Engineer: The target is the PDZ domain of human PDZ and LIM domain protein 3: MPQTVILPGPAPWGFRLSGGIDFNQPLVITRITPGSKAAAANLCPGDVILAIDGFGTESMTHADAQDRIKAAAHQLCLKIDRGE

The starting nanobody, numbered sequentially along its chain, is: QVQLVESGGGSVQAGGSLRLSCAASGSLSGFLYTAWFRQAPGKGREGVAVIGYGTEYRDAVKGRFTISQDNAKNTLYLQMNSLKPEDTAMYYCAASRESDVDSGDFKPEGYDYWGQGTQVTVSS

The predicted pose of the binder on its target:
Amino acid sequence: MPQTVILPGPAPWGFRLSGGIDFNQPLVITRITPGSKAAAANLCPGDVILAIDGFGTESMTHADAQDRIKAAAHQLCLKIDRGE
Amino acid sequence: QVQLVESGGGSVQAGGSLRLSCAASGSLSGFLYTAWFRQAPGKGREGVAVIGYGTEYRDAVKGRFTISQDNAKNTLYLQMNSLKPEDTAMYYCAASRESDVDSGDFKPEGYDYWGQGTQVTVSS
Repeated sequence: MPQTVILPGPAPWGFRLSGGIDFNQPLVITRITPGSKAAAANLCPGDVILAIDGFGTESMTHADAQDRIKAAAHQLCLKIDRGE
Repeated sequence: QVQLVESGGGSVQAGGSLRLSCAASGSLSGFLYTAWFRQAPGKGREGVAVIGYGTEYRDAVKGRFTISQDNAKNTLYLQMNSLKPEDTAMYYCAASRESDVDSGDFKPEGYDYWGQGTQVTVSS
């Protein structure tokens, strides 16, 4: 079941990504920096990002996703799927 | 695990050219970023050229260096023209399957796969 996770701004957020439509792979959180905002928000490696600040990711390249995340100022809102 | 092996380094006089190669033991097309870094004696490792969404260069090498990648041969190249003594450094091939949302792609912390390096020495 998809979940909404809100990280309070500003950056840094504390996670790494892989994937995007240019790789024919979903956008996936691959690492969480200990002690970060991402860690405090209970983001986990393996979480699939379905939306960034309300914009669906199914048509985003990796660079599109990075641009959306960098554009976030006072918060970053992620819709995620934790499939297991 | 992918291994990266650089070659093509050497000694050259200022104004000369060298072409560096980085052979990968696996597919390069699966990497988000591939890049060349360099490290001069007593200095930190710095990014030189990156292939990611597009191609980017450090200002000091723009117009002189060209990064390219042949995915069929799993090889990354750095064509280095108009070499200067300040280009003297150990040159490293690097690659990453992920990006850090907080860091730029010219930072060594963004790369998980590294070669052992090839020395480039430019004499005046």

Analyst: Nothing here is measured in a lab: the structures are computed, and each effect is judged from the predicted interface.

Engineer: What does Glu98Asp + Val101Phe do? In CDR3, Glu98 forms salt bridges with target Arg16 and Arg31 and a hydrogen bond to Thr30. Val101 sits among target Trp13, Phe15, Leu17 and Ile69, pairing backbones with Phe15.

Analyst: Predicted binding is weaker. Asp98 no longer reaches Arg31, while Phe101 gains Gln66 but loses Trp13 and the backbone bond. A shorter acid or an oversized ring could each be responsible.

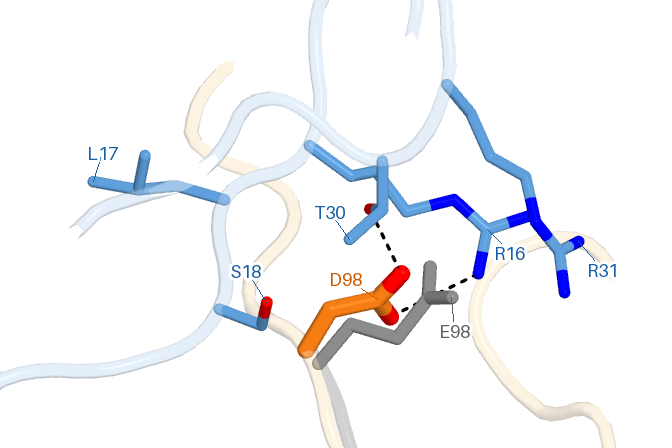
Glu98Asp beside target Arg16, Thr30 and Arg31, with the old side chain gray, the new one orange and target residues blue. In every panel, a dashed line is a polar contact in that particular model; a bond that most other predictions lack is treated as absent in the text.

Engineer: And Tyr53Met + Glu98Phe? Tyr53, in CDR2, rests on Ala63 in the target's helix, and Glu98 holds both arginines.

Analyst: This mutant ranks far worse. Met53 still meets Ala63. Phe98 lies against Arg16, Ser18 and Thr30 without any salt bridge or hydrogen bond, so the missing charge is the likelier cause.

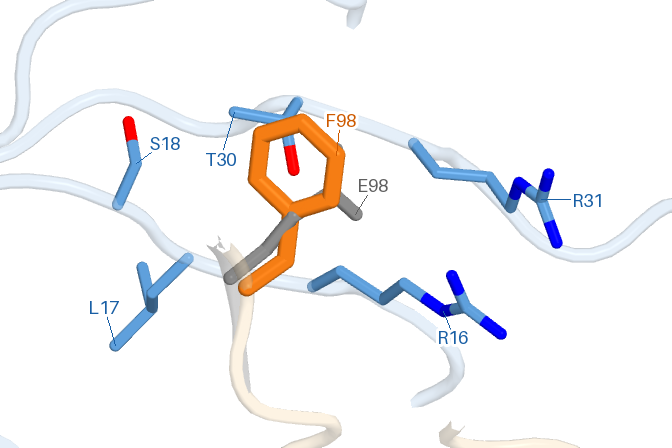
Glu98Phe with target Arg16, Ser18, Thr30 and Arg31.

Engineer: What about Leu32Pro + Ser99Ala + Asp112Gln? Leu32, in CDR1, contacts target Phe23 and His62. Ser99 hydrogen-bonds to target His62 and Gln66 and pairs backbones with Leu17. Asp112 bridges to both arginines.

Analyst: The combination is computed to be unfavorable. Pro32 keeps its partners, but Ala99 retains only the backbone bond, Gln112 lets go of the target, and binder Tyr33 loses its bond to Gln66. These polar losses probably add up.

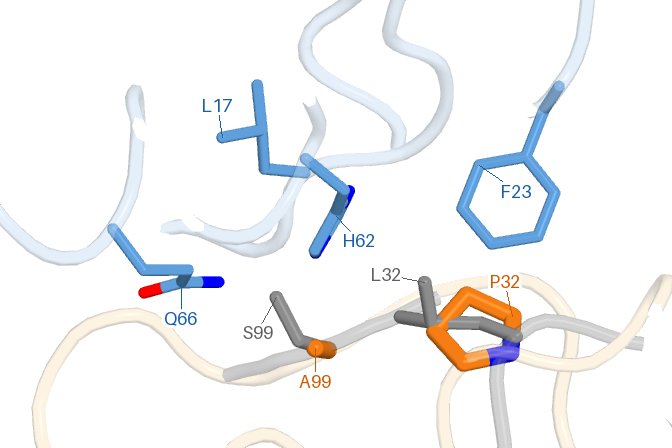
Ser99Ala and Leu32Pro with target Leu17, Phe23, His62 and Gln66.

Engineer: Suppose those same positions, facing Phe23, the helix and the arginines, take Leu32Asn + Ser99Met + Asp112Asn?

Analyst: Predicted binding is greatly reduced. The model cannot place the nanobody reliably, so there are no contacts to interpret. Methionine may crowd the space serine occupies, but that is a guess.

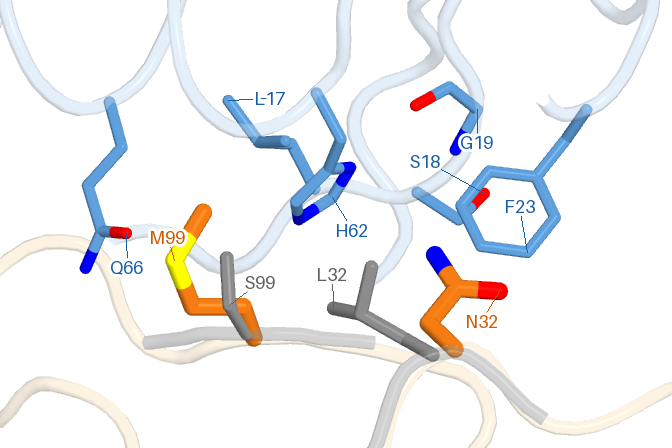
Ser99Met and Leu32Asn with target Leu17, Phe23, His62 and Gln66.

Engineer: How does Leu32Ser fare alone, replacing the side chain against target Phe23 and His62?

Analyst: It ranks worse. Ser32 touches His62 but not Phe23, and the bond from neighboring Tyr33 to target Gln66 disappears. Serine probably offers too little nonpolar surface for the aromatic ring.

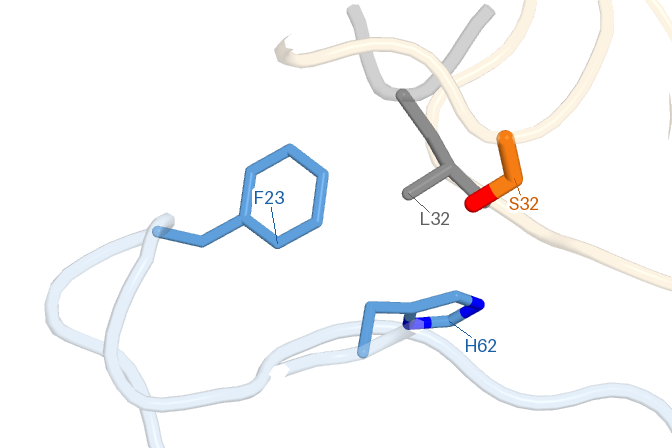
Leu32Ser with target Phe23 and His62.

Engineer: What about Leu32Val + Tyr53His, at the contacts with target Phe23, His62 and Ala63?

Analyst: Predicted binding is stronger, and this becomes the current lead. Val32 keeps both partners. His53 stays on Ala63 and adds packing and a hydrogen bond with target Asp67, although binder Asp112 loses its bridge to Arg16. Histidine may suit that acidic neighbor, but the substitutions cannot be credited separately.

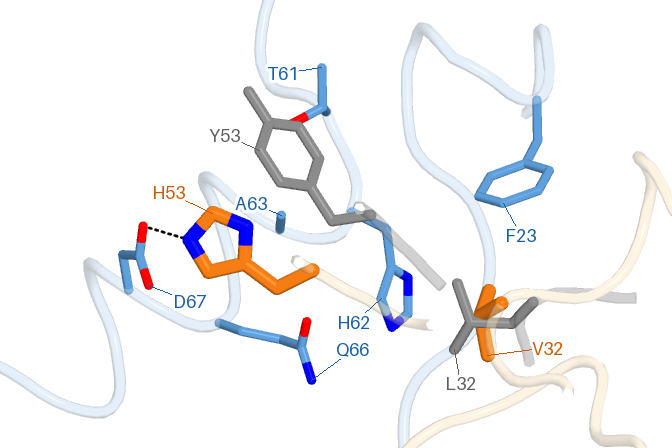
Tyr53His and Leu32Val with target Phe23, His62, Ala63 and Asp67.

Engineer: Consider Asp100Tyr + Asp102Pro + Gly110Ser. Asp100 leans on target Arg16, which also bonds to the Gly110 backbone. Asp102 lies against target Pro12 and Trp13 and hydrogen-bonds to the backbone of Trp13 and Gly14.

Analyst: The mutant ranks far below the current lead. Tyr100 bonds to Arg16 and Ser110 has no stable contact. Pro102 touches only Ala11, and binder Val101 loses Trp13 and Phe15, backbone bond included. Proline cannot replace the acid's hydrogen bonds, which may loosen this stretch of CDR3.

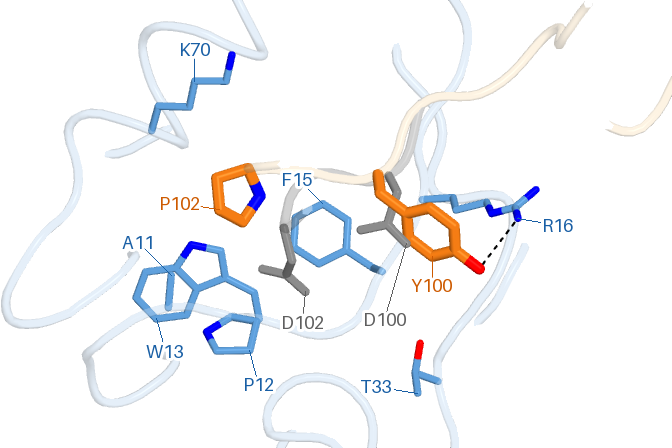
Asp102Pro and Asp100Tyr with target Ala11, Trp13, Phe15 and Arg16.

Engineer: Does Gly30Ser matter? Binder Gly30 only grazes target Phe23.

Analyst: Predicted binding is essentially unchanged, so glycine stays. Serine makes the same glancing contact, apparently too marginal to count.

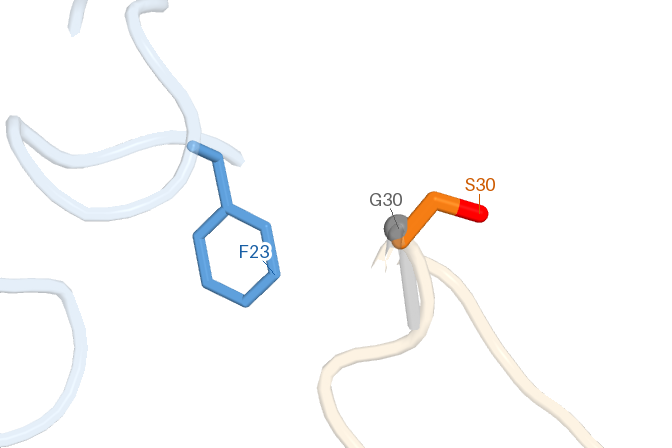
Gly30Ser near target Phe23.

Engineer: And Tyr33Phe? Binder Tyr33 hydrogen-bonds to target Gln66.

Analyst: Predicted binding is reduced. Phe33 hardly reaches Gln66. Only the hydroxyl is removed, so its hydrogen bond very likely contributes.

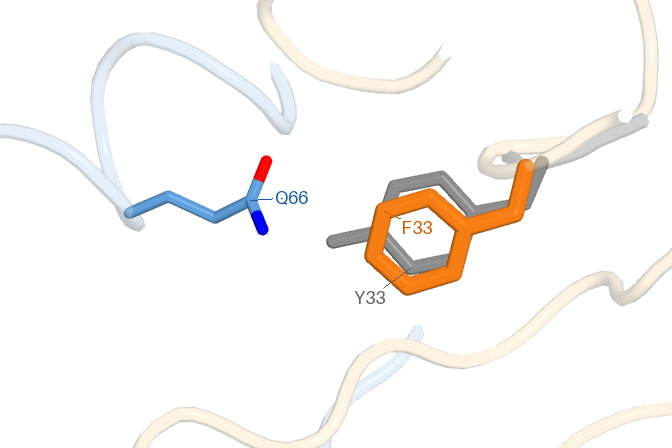
Tyr33Phe beside target Gln66.

Engineer: What happens with Asp102Trp, where the acid bonds to the target backbone at Trp13 and Gly14?

Analyst: It is computed to be strongly unfavorable. Trp102 spreads across Ala11, Pro12, Trp13 and Lys70 but loses those bonds. Binder Val101 again leaves Trp13 and Phe15, now touching Gln66 and Lys70. Extra packing seems a poor substitute for an acid that accepts hydrogen bonds from the loop and steadies its neighbor.

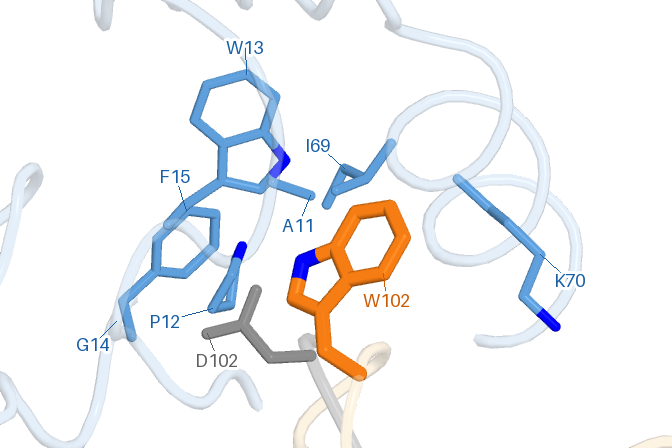
Asp102Trp with target Ala11, Pro12, Trp13, Gly14 and Lys70.

Engineer: How about Val101Ile + Gly104Ser + Gly110Val? Val101 occupies the target's hydrophobic pocket, Gly104 has no steady partner, and the Gly110 backbone bonds to target Arg16.

Analyst: Predicted binding improves, making this the current lead. Ile101 keeps Trp13, Phe15, Ile69 and the backbone bond, trading Leu17 for Gln66. Ser104 stays free and Val110 only brushes Arg16, which gains a salt bridge from binder Asp100 and a bond to the Glu109 backbone. Better pocket filling or the rearrangement around Arg16 could explain it.

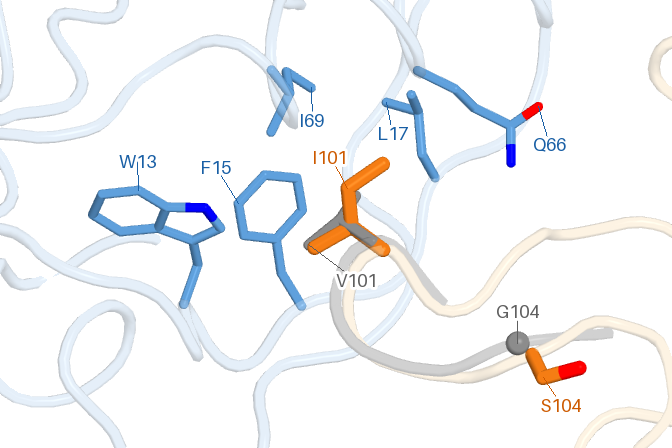
Val101Ile and Gly104Ser with target Trp13, Phe15, Leu17, Gln66 and Ile69.

Engineer: What of Glu98Tyr + Glu109Gln? Glu98 bridges to target Arg16 and Arg31, and the Glu109 backbone bonds to Arg16.

Analyst: Predicted binding is much weaker. Tyr98 covers Arg16, Ser18 and Thr30 without salt bridges, Gln109 loses contact, and binder Asp112 releases Arg31. As with phenylalanine, a ring seems unable to replace charge at this basic patch.

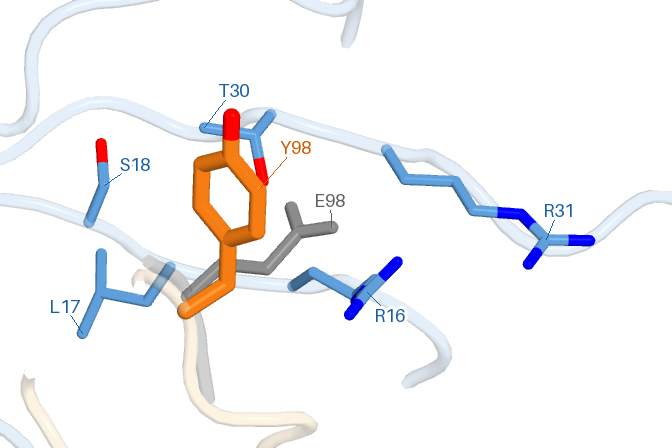
Glu98Tyr with target Arg16, Ser18, Thr30 and Arg31.

Engineer: And Ile101Val + Asp102Ser + Ser103Asp? Ile101 fills the pocket, Asp102 holds the target's Trp13 and Gly14 backbone, and Ser103 has no lasting contact.

Analyst: That ranks worse. Val101 regains Leu17 and loses Gln66, Ser102 bonds to Trp13 but not Gly14, and binder Asp100 loses its salt bridge. Asp103 finds no partner, so moving the acid along apparently does not compensate.

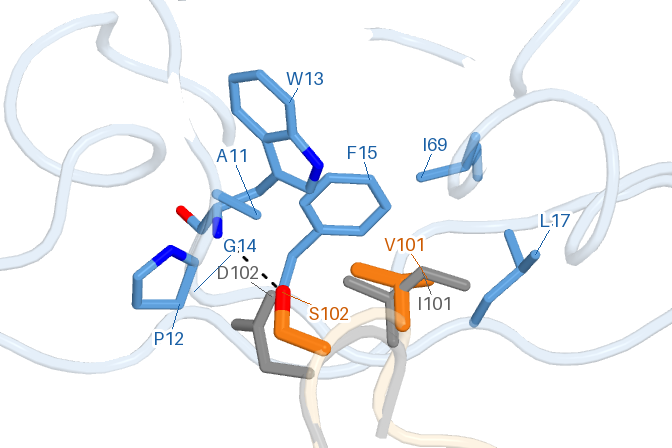
Ile101Val and Asp102Ser with target Trp13, Gly14, Phe15 and Leu17.

Engineer: What does Ser29Thr + Gly30Ser do? Both binder residues just skim target Phe23.

Analyst: It ranks about level, and the current lead stands. Both still skim Phe23. Binder His53 loses its bond to Asp67, suggesting that bond matters little.

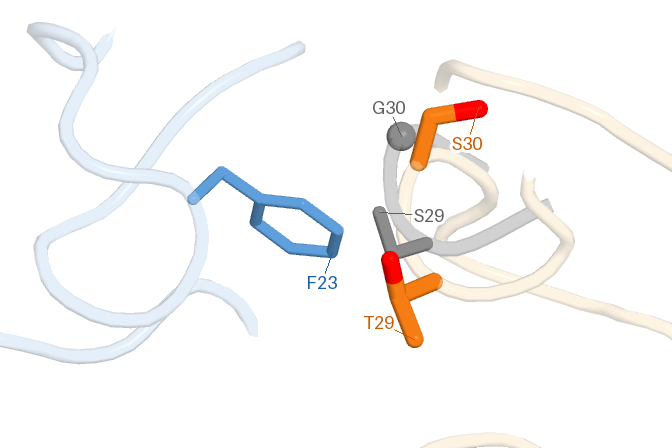
Ser29Thr and Gly30Ser near target Phe23.

Engineer: What about Glu98Trp + Ser99Tyr + Asp102Glu? The old residues hold the target's arginines, its His62 and Gln66, and its Trp13 loop, respectively.

Analyst: The set is computed to be highly unfavorable. No dependable binding arrangement emerges, so blame cannot be assigned. Enlarging three polar anchors together plausibly disrupts the fit of CDR3.

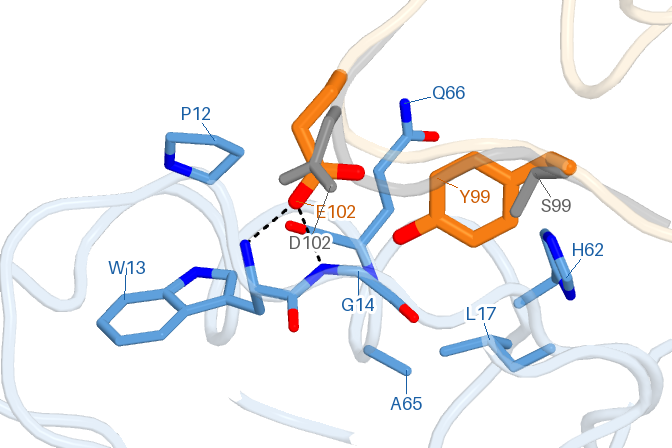
Ser99Tyr and Asp102Glu with target Trp13, Gly14, His62 and Gln66.

Engineer: And Ile101Asn + Asp112Arg? Ile101 contacts target Trp13, Phe15, Gln66 and Ile69. Asp112 pairs with target Arg31 and, in some predictions, Arg16.

Analyst: Predicted binding is weaker. Asn101 bonds to the Phe15 backbone and touches Phe15 and Ile69, but loses Trp13 and Gln66. Arg112 puts positive charge beside Arg31. A polar group in a greasy pocket and charge repulsion could both contribute.

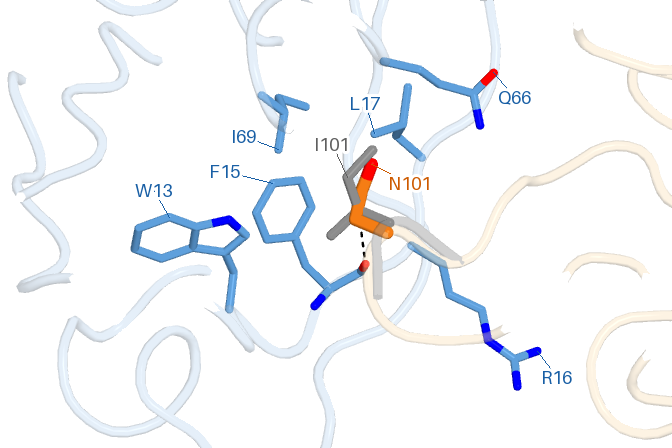
Ile101Asn with target Trp13, Phe15, Gln66 and Ile69.

Engineer: Does Ser103Leu change anything? Binder Ser103 makes no stable contact with the target.

Analyst: It ranks better and becomes the current lead. Leu103 has no stable contact either, and binder His53 loses its bond to Asp67, so the contacts do not explain the gain.

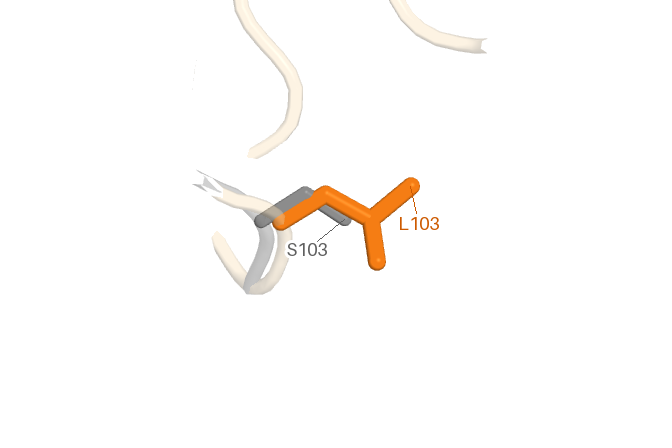
Ser103Leu, with no target residue close enough to be drawn.

Engineer: How about Arg58Ala + Arg97Tyr? Binder Arg58 has no steady target partner, and Arg97 lightly touches target Leu17 and Ser18.

Analyst: Predicted binding is about the same, so neither is kept. Ala58 stays unengaged and Tyr97 remains peripheral. Binder Val110 and Asp112 pick up bonds to Arg16 without evident benefit.

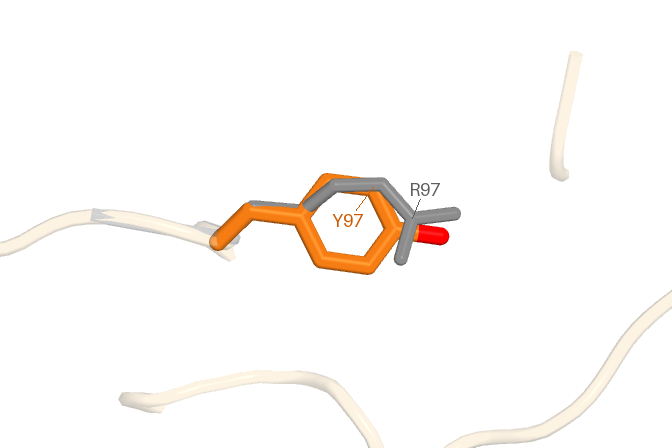
Arg97Tyr, with no target residue near enough to be drawn.

Engineer: Which design is best overall?

Analyst: The one carrying Leu32Val + Tyr53His + Val101Ile + Ser103Leu + Gly104Ser + Gly110Val. It ranks far better than the start, with a confidently predicted interface: QVQLVESGGGSVQAGGSLRLSCAASGSLSGFVYTAWFRQAPGKGREGVAVIGHGTEYRDAVKGRFTISQDNAKNTLYLQMNSLKPEDTAMYYCAASRESDIDLSDFKPEVYDYWGQGTQVTVSS

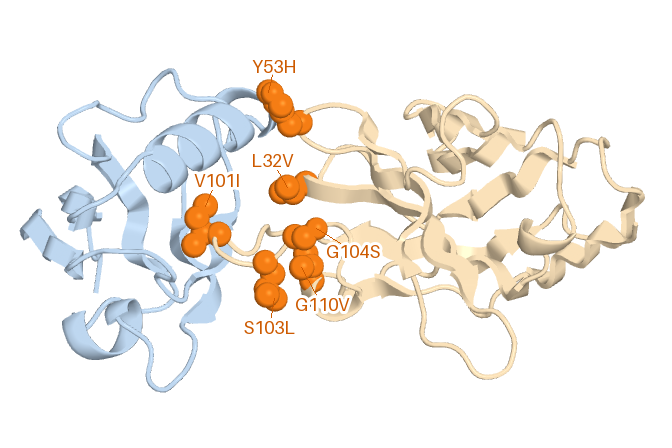
The whole final complex, with the target pale blue, the binder pale orange and side chains that differ from the start as orange spheres.

Engineer: So what does this target want from a binder?

Analyst: The predictions favor a CDR3 that pairs backbones with target Phe15 and Leu17. Along it, they favor glutamate at 98 to span Arg16 and Arg31, a small hydroxyl at 99 for His62 and Gln66, a branched hydrophobe such as isoleucine at 101 for the pocket, and aspartate at 102 for the Trp13 and Gly14 backbone. Acids at 100 and 112 complement the arginines.

Elsewhere on the binder, they favor valine or leucine at 32 against Phe23, the Tyr33 hydroxyl for Gln66 and, for unclear reasons, leucine at 103. Histidine suits 53, though its own contribution is unresolved.

They disfavor tryptophan at 102, serine at 32 and phenylalanine at 33. With less certainty, since these come in combinations, they also disfavor aromatics at 98, bulk at 99, proline at 102, a ring or polar group at 101, and positive charge beside target Arg31.